Biochemist: The target is the PTS EIIA type-1 domain-containing protein from Lactobacillaceae, possibly one domain of it: MKLVVGPFHRSTTPSMLTAMQRVDICLDLIGQTGPAGLTASTATLGLNLTYLLGNNVIVTNDAQTITIIIDEQSRPLTLTGCLIQDTLHNALYPQQPHYLLAINRQLITSGDELIALIDTQLA
The starting binder, an 88-residue minibinder, is: MKEELRELLKELKEALEEIEDDDSLSDKEKEREQNFSIMLFLGSEAFVNLMKNISDEQKKEVIKSLMKVVKEFRGGKFFYKLFDRMIN

Predicted starting complex, target first:
């Protein structure tokens, strides 16, 4: 099973993001090969989620808990994880803030790793 | 700063050692849990506050000190490489 990327209809307006740090999930489904990180911005959260995670992606961010719901071909997948600031990166590069993502206590270091985890969960 | 950092790193190291010493965990589970514990440490309120109140030179000193701790553990390998790229 591979992740299907399609338009994300969930709004990422300020009202959806005002309580939490902004989240920016990796832009490339074949994965970023660099350090793990999510670049947060209000403007790119919805687009990045649409690109990376596919149609009908619902992201809730309550405190440091993130839930990602992927509805692919009548087989919904729910991923629950932990999202925190990458404090060292952000202290050195405050104009490009990053976040760290773990799903089921496993740190996600690239888009490829997220896809592999999703494939394992659907198998 | 130095005293606060030393105390935080001691707490991190103790948490990682507790995982290493847990015989109920497989080698893969120890790696995962140590990796996750370092992630949580980086987002902890105490560490975030420390990093807000120090100079750019001190930030690099913190990174180097953190590298020395995480390199001792199987679950710190990813973060060691990450931190090394931040200062080089």
């Amino acid at each position: 099973m591979k992740l299907v990327v399609g338009p994300f209809h969930r709004s990422t307006t300020p009202s959806m993001l005002t309580a939490m740090q902004r989240v920016d999930i990796c832009l490339d489904l074949i994965g970023q090969t660099g350090p793990a990180g999510l670049t947060a911005s209000t403007a790119t959260l919805g687009l990045n989620l649409t690109y990376l995670l596919g149609n009908n992606v619902i992201v809730t961010n309550d405190a440091q808990t993130i839930t990602i719901i992927i509805d692919e071909q009548s087989r919904p997948l729910t991923l629950t994880g932990c999202l925190i600031q990458d404090t060292l990166h952000n202290a050195l590069y405050p104009q490009q803030p990053h976040y760290l993502l773990a799903i089921n206590r496993q740190l996600i270091t690239s888009g490829d790793e997220l896809i592999a985890l999703i494939d394992t969960q659907l198998a | 700063m130095k005293e606060e950092l030393r105390e935080l790193l001691k707490e991190l190291k103790e948490a990682l050692e507790e995982i290493e010493d847990d015989d109920s965990l497989s080698d893969k589970e120890k790696e995962r849990e140590q990796n996750f514990s370092i992630m949580l440490f980086l987002g902890s309120e105490a560490f975030v506050n420390l990093m807000k109140n120090i100079s750019d030179e001190q930030k690099k000193e913190v990174i180097k000190s953190l590298m020395k701790v995480v390199k001792e553990f199987r679950g710190g390998k990813f973060f060691y490489k990450l931190f090394d790229r931040m200062i080089n």
Every structure and binding effect discussed here is a computational prediction; no experimental measurement was used. The first variant combines F47->A in helix 3, I63->L in helix 4 and M86->F in helix 5. In the starting design, binder F47 rests against target T87 and L88, I63 against L88 and L92, and M86 against L88, H89 and L92. What happens?

Structural biologist: The variant is predicted to impair binding, so the starting design remains the current lead. None of the three new side chains gets a dependable placement against the target. A47 is much smaller than phenylalanine, which may cost contact with T87 and L88, but the swaps came together and their shares can't be separated.

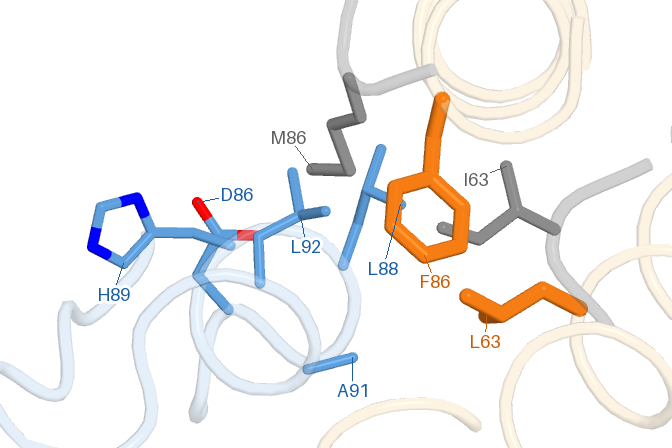
Close-up of M86->F and I63->L near target D86, L88, H89, A91 and L92, with the old side chains gray, the new ones orange and the target's residues blue. Only one of the repeated predictions is pictured each time, with dashes for its possible hydrogen bonds; the text goes by what most predictions agree on, which may be fewer bonds.

Biochemist: Next is R32->K alone, in helix 2. The binder's R32 lies against the target's R105, in a loop. Both side chains are positively charged, and the swap keeps that charge. Does it matter?

Structural biologist: Yes, binding is predicted to be impaired, and R32 stays. The model finds no reliable position for K32, so its contacts can't be compared in detail. One possible reason is that lysine lacks arginine's flat, broad end group, leaving less surface to lie against R105.

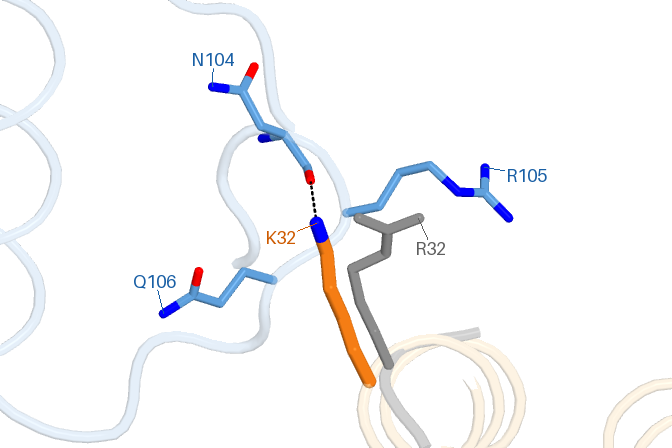
Close-up of R32->K with target N104, R105 and Q106.

Biochemist: Now L42->I in helix 2, with K81->E and L82->K in helix 5. L42's backbone hydrogen-bonds to target T87 while its side chain touches L88. K81 has no steady target contact, and L82 only grazes D86.

Structural biologist: This variant is predicted to improve binding and becomes the current lead. I42 keeps the backbone hydrogen bond to T87, and its side chain now meets T87 and L100. K82 forms a salt bridge with D86, while E81 still has no steady contact. Opposite charges make K82 a plausible contributor, but the gain belongs to the set.

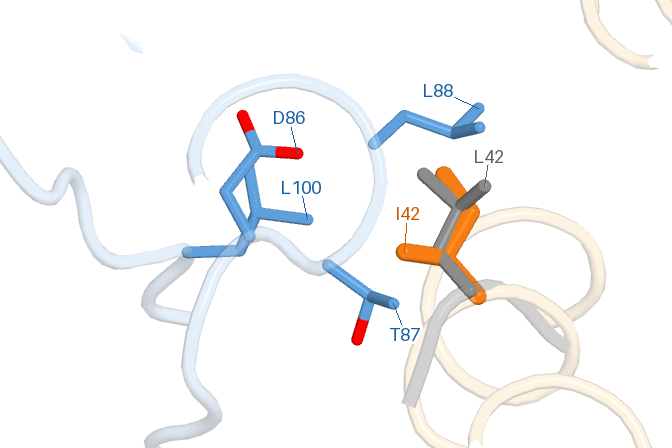
Close-up of L42->I with target D86, T87, L88 and L100.

Biochemist: From that lead, I42->K is joined with V48->L in helix 3. I42 has the contacts just described, and V48 touches target T87. One swap brings a charge, the other a slightly larger hydrophobic side chain.

Structural biologist: Binding is predicted to be strongly impaired, so I42 and V48 stay. Neither replacement has a trustworthy pose. A likely problem is K42, which puts a charge where isoleucine met nonpolar L100, though V48->L may also contribute.

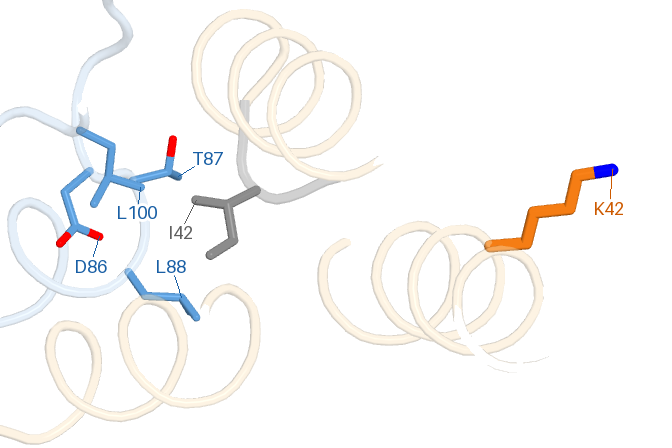
Close-up of I42->K, laid onto the earlier design's pose, with target D86, T87, L88 and L100.

Biochemist: L66->I is tested by itself. L66 sits in helix 4 and makes only light contact with target L88. The two side chains are equally greasy and differ only in where they branch.

Structural biologist: Predicted binding is essentially unchanged, so L66 is retained. I66 does sit more firmly against L88, yet that brings no clear benefit. The likely reading is that either shape serves at this spot.

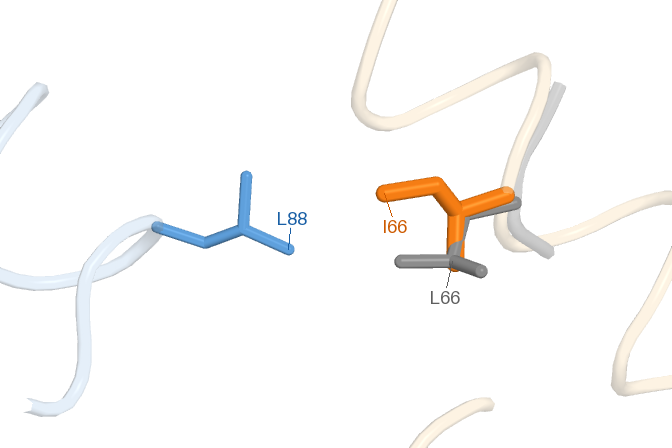
Close-up of L66->I with target L88.

Biochemist: G43->D is another single swap, in helix 2 beside I42. G43 has no side chain and merely brushes target Q64 and I84. Aspartate brings a short, negatively charged one.

Structural biologist: It is predicted to improve binding by a large margin, and D43 enters the current lead. Its side chain hydrogen-bonds to both the backbone and the side chain of Q85 and also touches I84. A few contacts elsewhere disappear, including N35 with L107. Because this swap stands alone, the gain is its own, and the new polar contacts with Q85 are the likely reason.

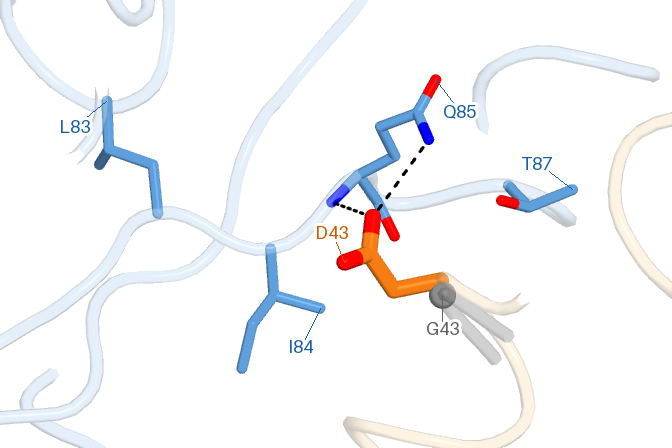
Close-up of G43->D with target L83, I84, Q85 and T87.

Biochemist: The next variant joins F36->M in helix 2 with F79->L and K82->E in helix 5. F36 covers target A102 and R105, F79 touches L100, and K82 holds its salt bridge with D86.

Structural biologist: Binding is predicted to be strongly impaired, and all three swaps are dropped. The new side chains have no settled placement. E82 would put a negative charge near the negative D86, a likely source of repulsion, but F36->M also removes an aromatic ring, so the blame can't be assigned.

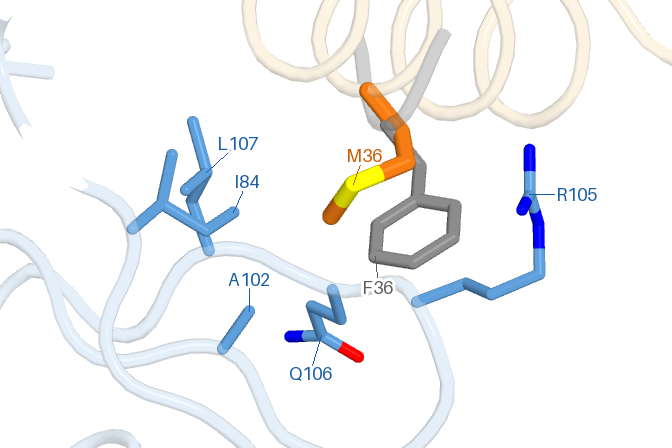
Close-up of F36->M with target I84, A102, R105, Q106 and L107.

Biochemist: Here I42->L returns the original leucine, alongside D43->E, which keeps the negative charge on a longer side chain. In the lead, I42's backbone hydrogen-bonds to T87 and its side chain meets L88, while D43 engages I84 and Q85.

Structural biologist: The pair is predicted to impair binding severely, so I42 and D43 remain. L42 only skims T87 and L88, and its backbone hydrogen bond is gone. E43 still touches I84 but hydrogen-bonds to T87 instead of Q85. The extra length of glutamate may be what shifts that bond, though the two effects are entangled.

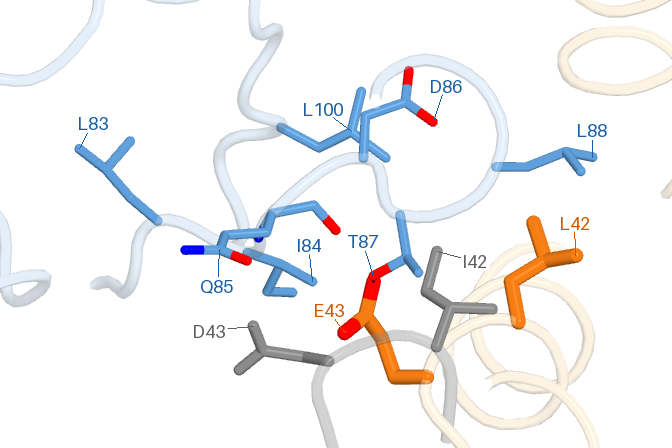
Close-up of D43->E and I42->L with target L83, I84, Q85, D86, T87, L88 and L100.

Biochemist: F79->L now comes alone. In helix 5, F79 lies against L100 in a target strand. Leucine keeps the greasy character but loses the ring.

Structural biologist: Binding is predicted to stay about the same, so F79 is kept. L79 has no steady target contact, and M39 loses its touch on A102, while R32 gains one on Q106. The ring's contact with L100 therefore seems dispensable, at least when leucine replaces it.

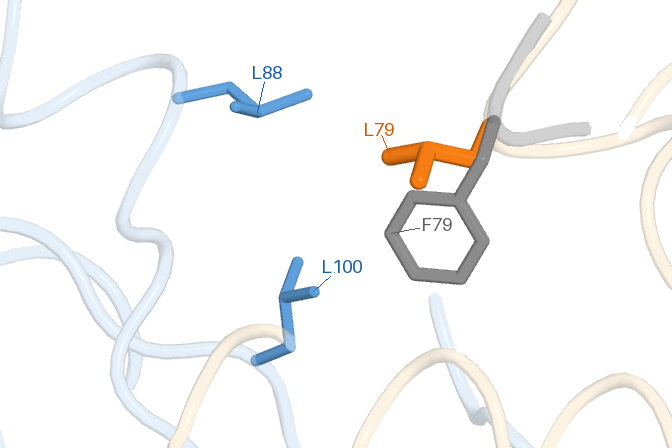
Close-up of F79->L with target L88 and L100.

Biochemist: M86->S in helix 5 is paired with I87->L in the loop after it. M86 touches target L88, H89 and L92; I87 has no steady contact. Serine is much smaller and more polar than methionine.

Structural biologist: The pair is predicted to improve binding, and both swaps join the current lead. The contacts don't explain it well: S86 merely grazes L92, and L87 still reaches nothing steadily. Elsewhere, M39 and F78 gain contact with L100, while K59 loses its hydrogen bond to the backbone of A91. Which swap helps is unresolved.

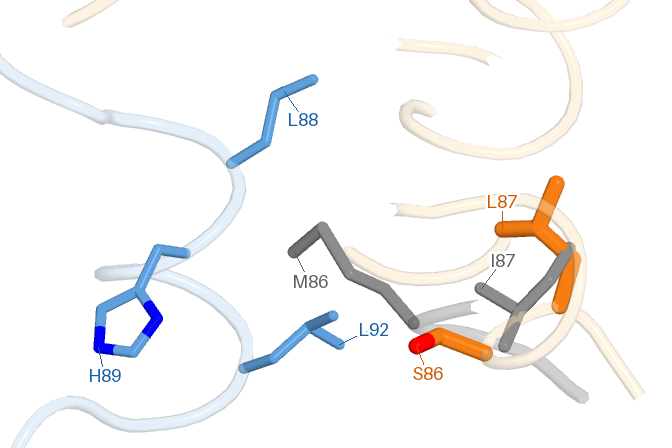
Close-up of M86->S and I87->L with target L88, H89 and L92.

Biochemist: E33->Y is a single swap in helix 2. The binder's E33 forms a salt bridge with the target's R105. Tyrosine is larger and aromatic, and carries no charge.

Structural biologist: Binding is predicted to be strongly impaired, so E33 stays. Y33 isn't placed reliably, but a neutral side chain cannot form that salt bridge. Losing the charge pair with R105 is the likely cost.

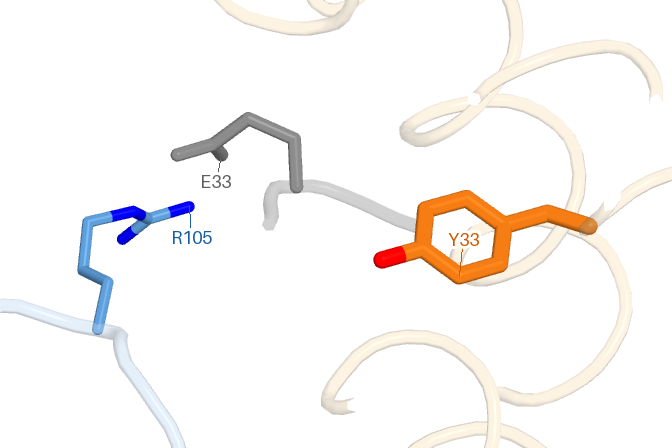
Close-up of E33->Y, laid onto the earlier design's pose, with target R105.

Biochemist: D43->N is combined with K82->R. Asparagine is close to aspartate in size but neutral, and arginine keeps lysine's positive charge. D43 works on I84 and Q85; K82 pairs with D86.

Structural biologist: Predicted binding is strongly impaired, and neither swap is kept. R82 preserves the salt bridge with D86. N43 keeps a hydrogen bond to the backbone of Q85 but loses the one to its side chain, as well as the contact with I84. R32 also leaves R105. The weakened hold at position 43 is a plausible reason, though K82->R can't be cleared.

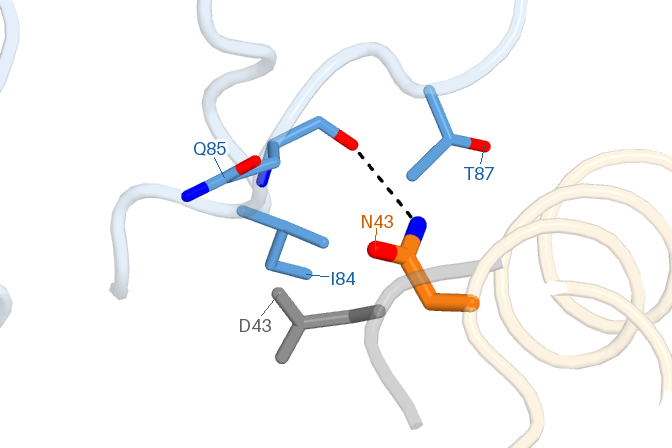
Close-up of D43->N with target I84, Q85 and T87.

Biochemist: Three swaps come next: F36->L and D43->S in helix 2, and F83->Y in helix 5. F36 covers A102 and R105, D43 holds Q85, and F83 lies against L88, H89 and L92. Tyrosine adds a hydroxyl to the ring.

Structural biologist: This variant is predicted to impair binding severely, so the lead is unchanged. Y83 keeps all the contacts of F83 and adds hydrogen bonds to D86 and to the backbone of H89. L36, however, reaches only R105, and S43 just brushes I84 and T87. Those losses probably outweigh the new bonds, but the three effects aren't separated.

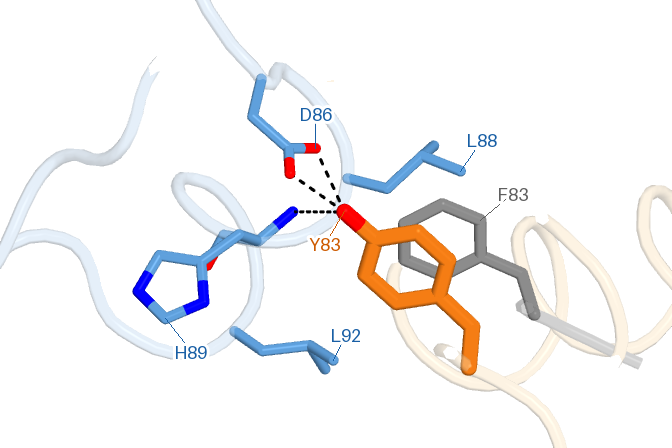
Close-up of F83->Y with target D86, L88, H89 and L92.

Biochemist: V48->Y is tried alone. V48, in helix 3, lightly touches target Q85 and T87. Tyrosine is far bulkier and brings a polar hydroxyl.

Structural biologist: Binding is predicted to be strongly impaired, and V48 is retained. The model offers no firm position for Y48. Since valine's own contacts are slight, lost contact is a poor explanation; tyrosine's bulk is the likelier trouble.

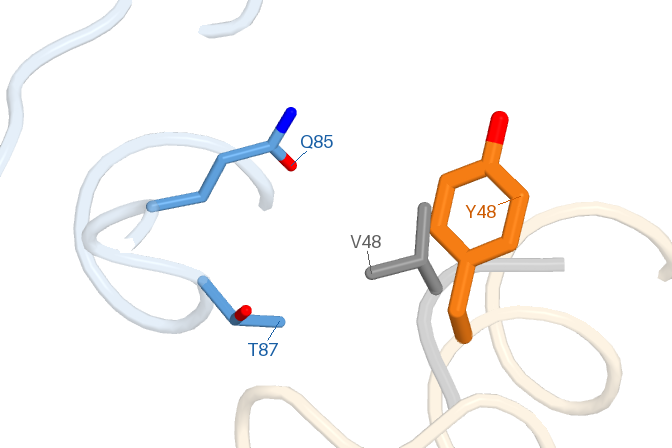
Close-up of V48->Y with target Q85 and T87.

Biochemist: N35->A, F36->L and V48->A trim three side chains together. N35 grazes L107, F36 covers A102 and R105, and V48 lightly meets Q85 and T87.

Structural biologist: The trio is predicted to impair binding strongly, so all three original residues stay. No replacement has a dependable pose. Every swap removes side-chain bulk, and F36 has the most contact to lose, which makes it a reasonable suspect but not an isolated one.

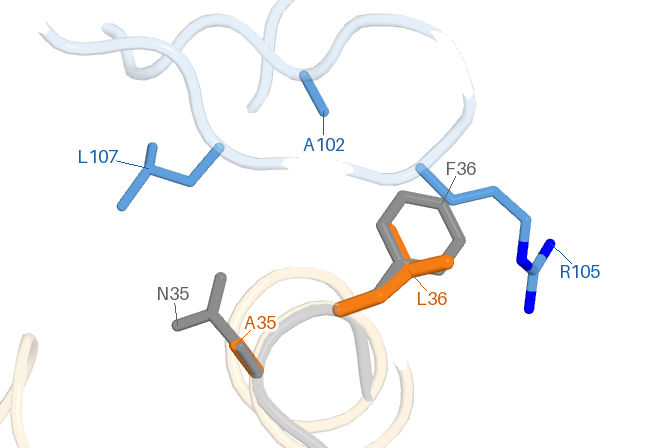
Close-up of F36->L and N35->A, laid onto the earlier design's pose, with target A102, R105 and L107.

Biochemist: E33->M revisits the salt bridge with R105. Methionine is similar in length to glutamate but uncharged and greasy.

Structural biologist: Binding is again predicted to be strongly impaired, and E33 remains. M33 has no reliable placement. Tyrosine and methionine differ greatly in shape but share the missing negative charge, so the charge itself is the likely requirement opposite R105.

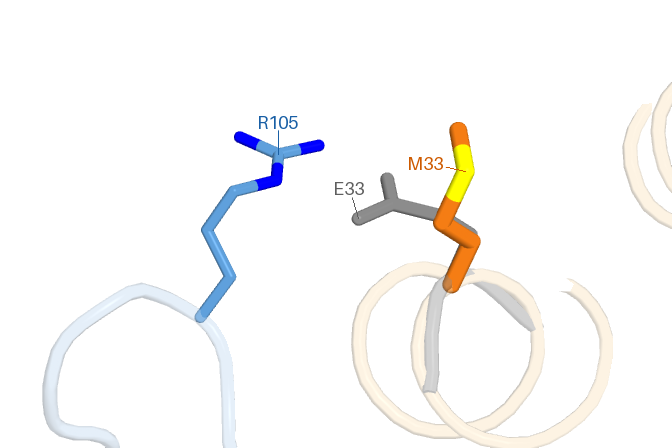
Close-up of E33->M, laid onto the earlier design's pose, with target R105.

Biochemist: I42->T pairs with M51->Y in helix 3. I42 contributes its backbone hydrogen bond to T87 and side-chain contact with L88; M51 touches T87. Threonine is smaller and more polar, tyrosine larger and aromatic.

Structural biologist: The pair is predicted to impair binding severely and isn't adopted. Y51 actually gains, reaching T87, L88 and A91 and hydrogen-bonding to the backbone of L88. T42 still touches L88 but loses the backbone bond to T87, and R32 comes away from R105. Those losses may outweigh what Y51 adds, although neither swap is tested alone.

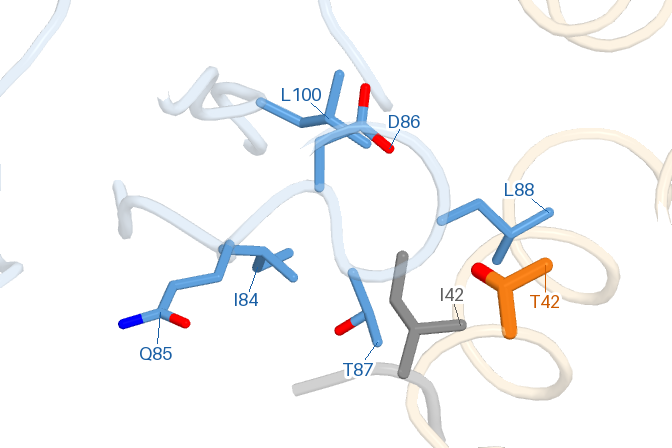
Close-up of I42->T with target I84, Q85, D86, T87, L88 and L100.

Biochemist: F79->Q and F83->N both replace aromatic rings in helix 5 with polar side chains. F79 lies on L100, and F83 on L88, H89 and L92.

Structural biologist: Binding is predicted to be strongly impaired, so both phenylalanines stay. Neither new side chain is placed with any certainty. Polar groups suit the nonpolar L88, L92 and L100 poorly, which is the probable reason. Losing the ring at 79 was tolerated with leucine, so polarity there or the change at F83 may matter more.

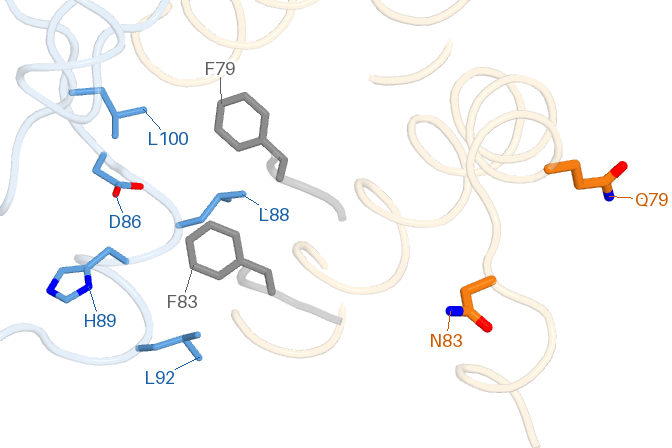
Close-up of F83->N and F79->Q, laid onto the earlier design's pose, with target D86, L88, H89, L92 and L100.

Biochemist: Which design stands as the overall best, and how does it differ from the start?

Structural biologist: It carries L42->I, G43->D, K81->E, L82->K, M86->S and I87->L, and is predicted to bind far better than the starting design. Its sequence is: MKEELRELLKELKEALEEIEDDDSLSDKEKEREQNFSIMLFIDSEAFVNLMKNISDEQKKEVIKSLMKVVKEFRGGKFFYEKFDRSLN

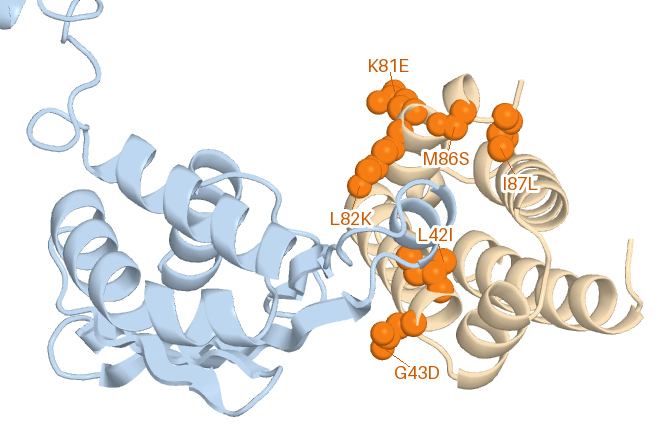
The whole final complex, with the target pale blue, the binder pale orange and the side chains that differ from the start shown as orange spheres.

Biochemist: What, then, does this target want from a binder?

Structural biologist: The predictions favor a greasy center with well-placed charges around it. The clearest lesson is position 43: aspartate, bonded to Q85, greatly outperforms glycine. Glutamate, asparagine and serine all appeared in much weaker variants, though always with other swaps.

Position 33 favors a negative charge facing R105, since two different neutral side chains each failed alone in the predictions. Position 32 favors arginine over lysine. At position 82, a positive charge can pair with D86; a negative one is best avoided, though it was never tested alone.

For the greasy surface around L88, L92 and L100, the predictions favor isoleucine at 42 and phenylalanine at 83, with the caution that their replacements came in combinations. F36, over A102 and R105, carries the same caution. Position 79 accepts phenylalanine or leucine, and position 66 leucine or isoleucine. Position 48 favors small valine over bulky tyrosine.

Finally, more contact isn't always better. Serine at 86 touches less than methionine, yet arrived with a predicted gain, shared with I87->L. The contacts leave that result unexplained, so it's a lead to test separately, not a rule.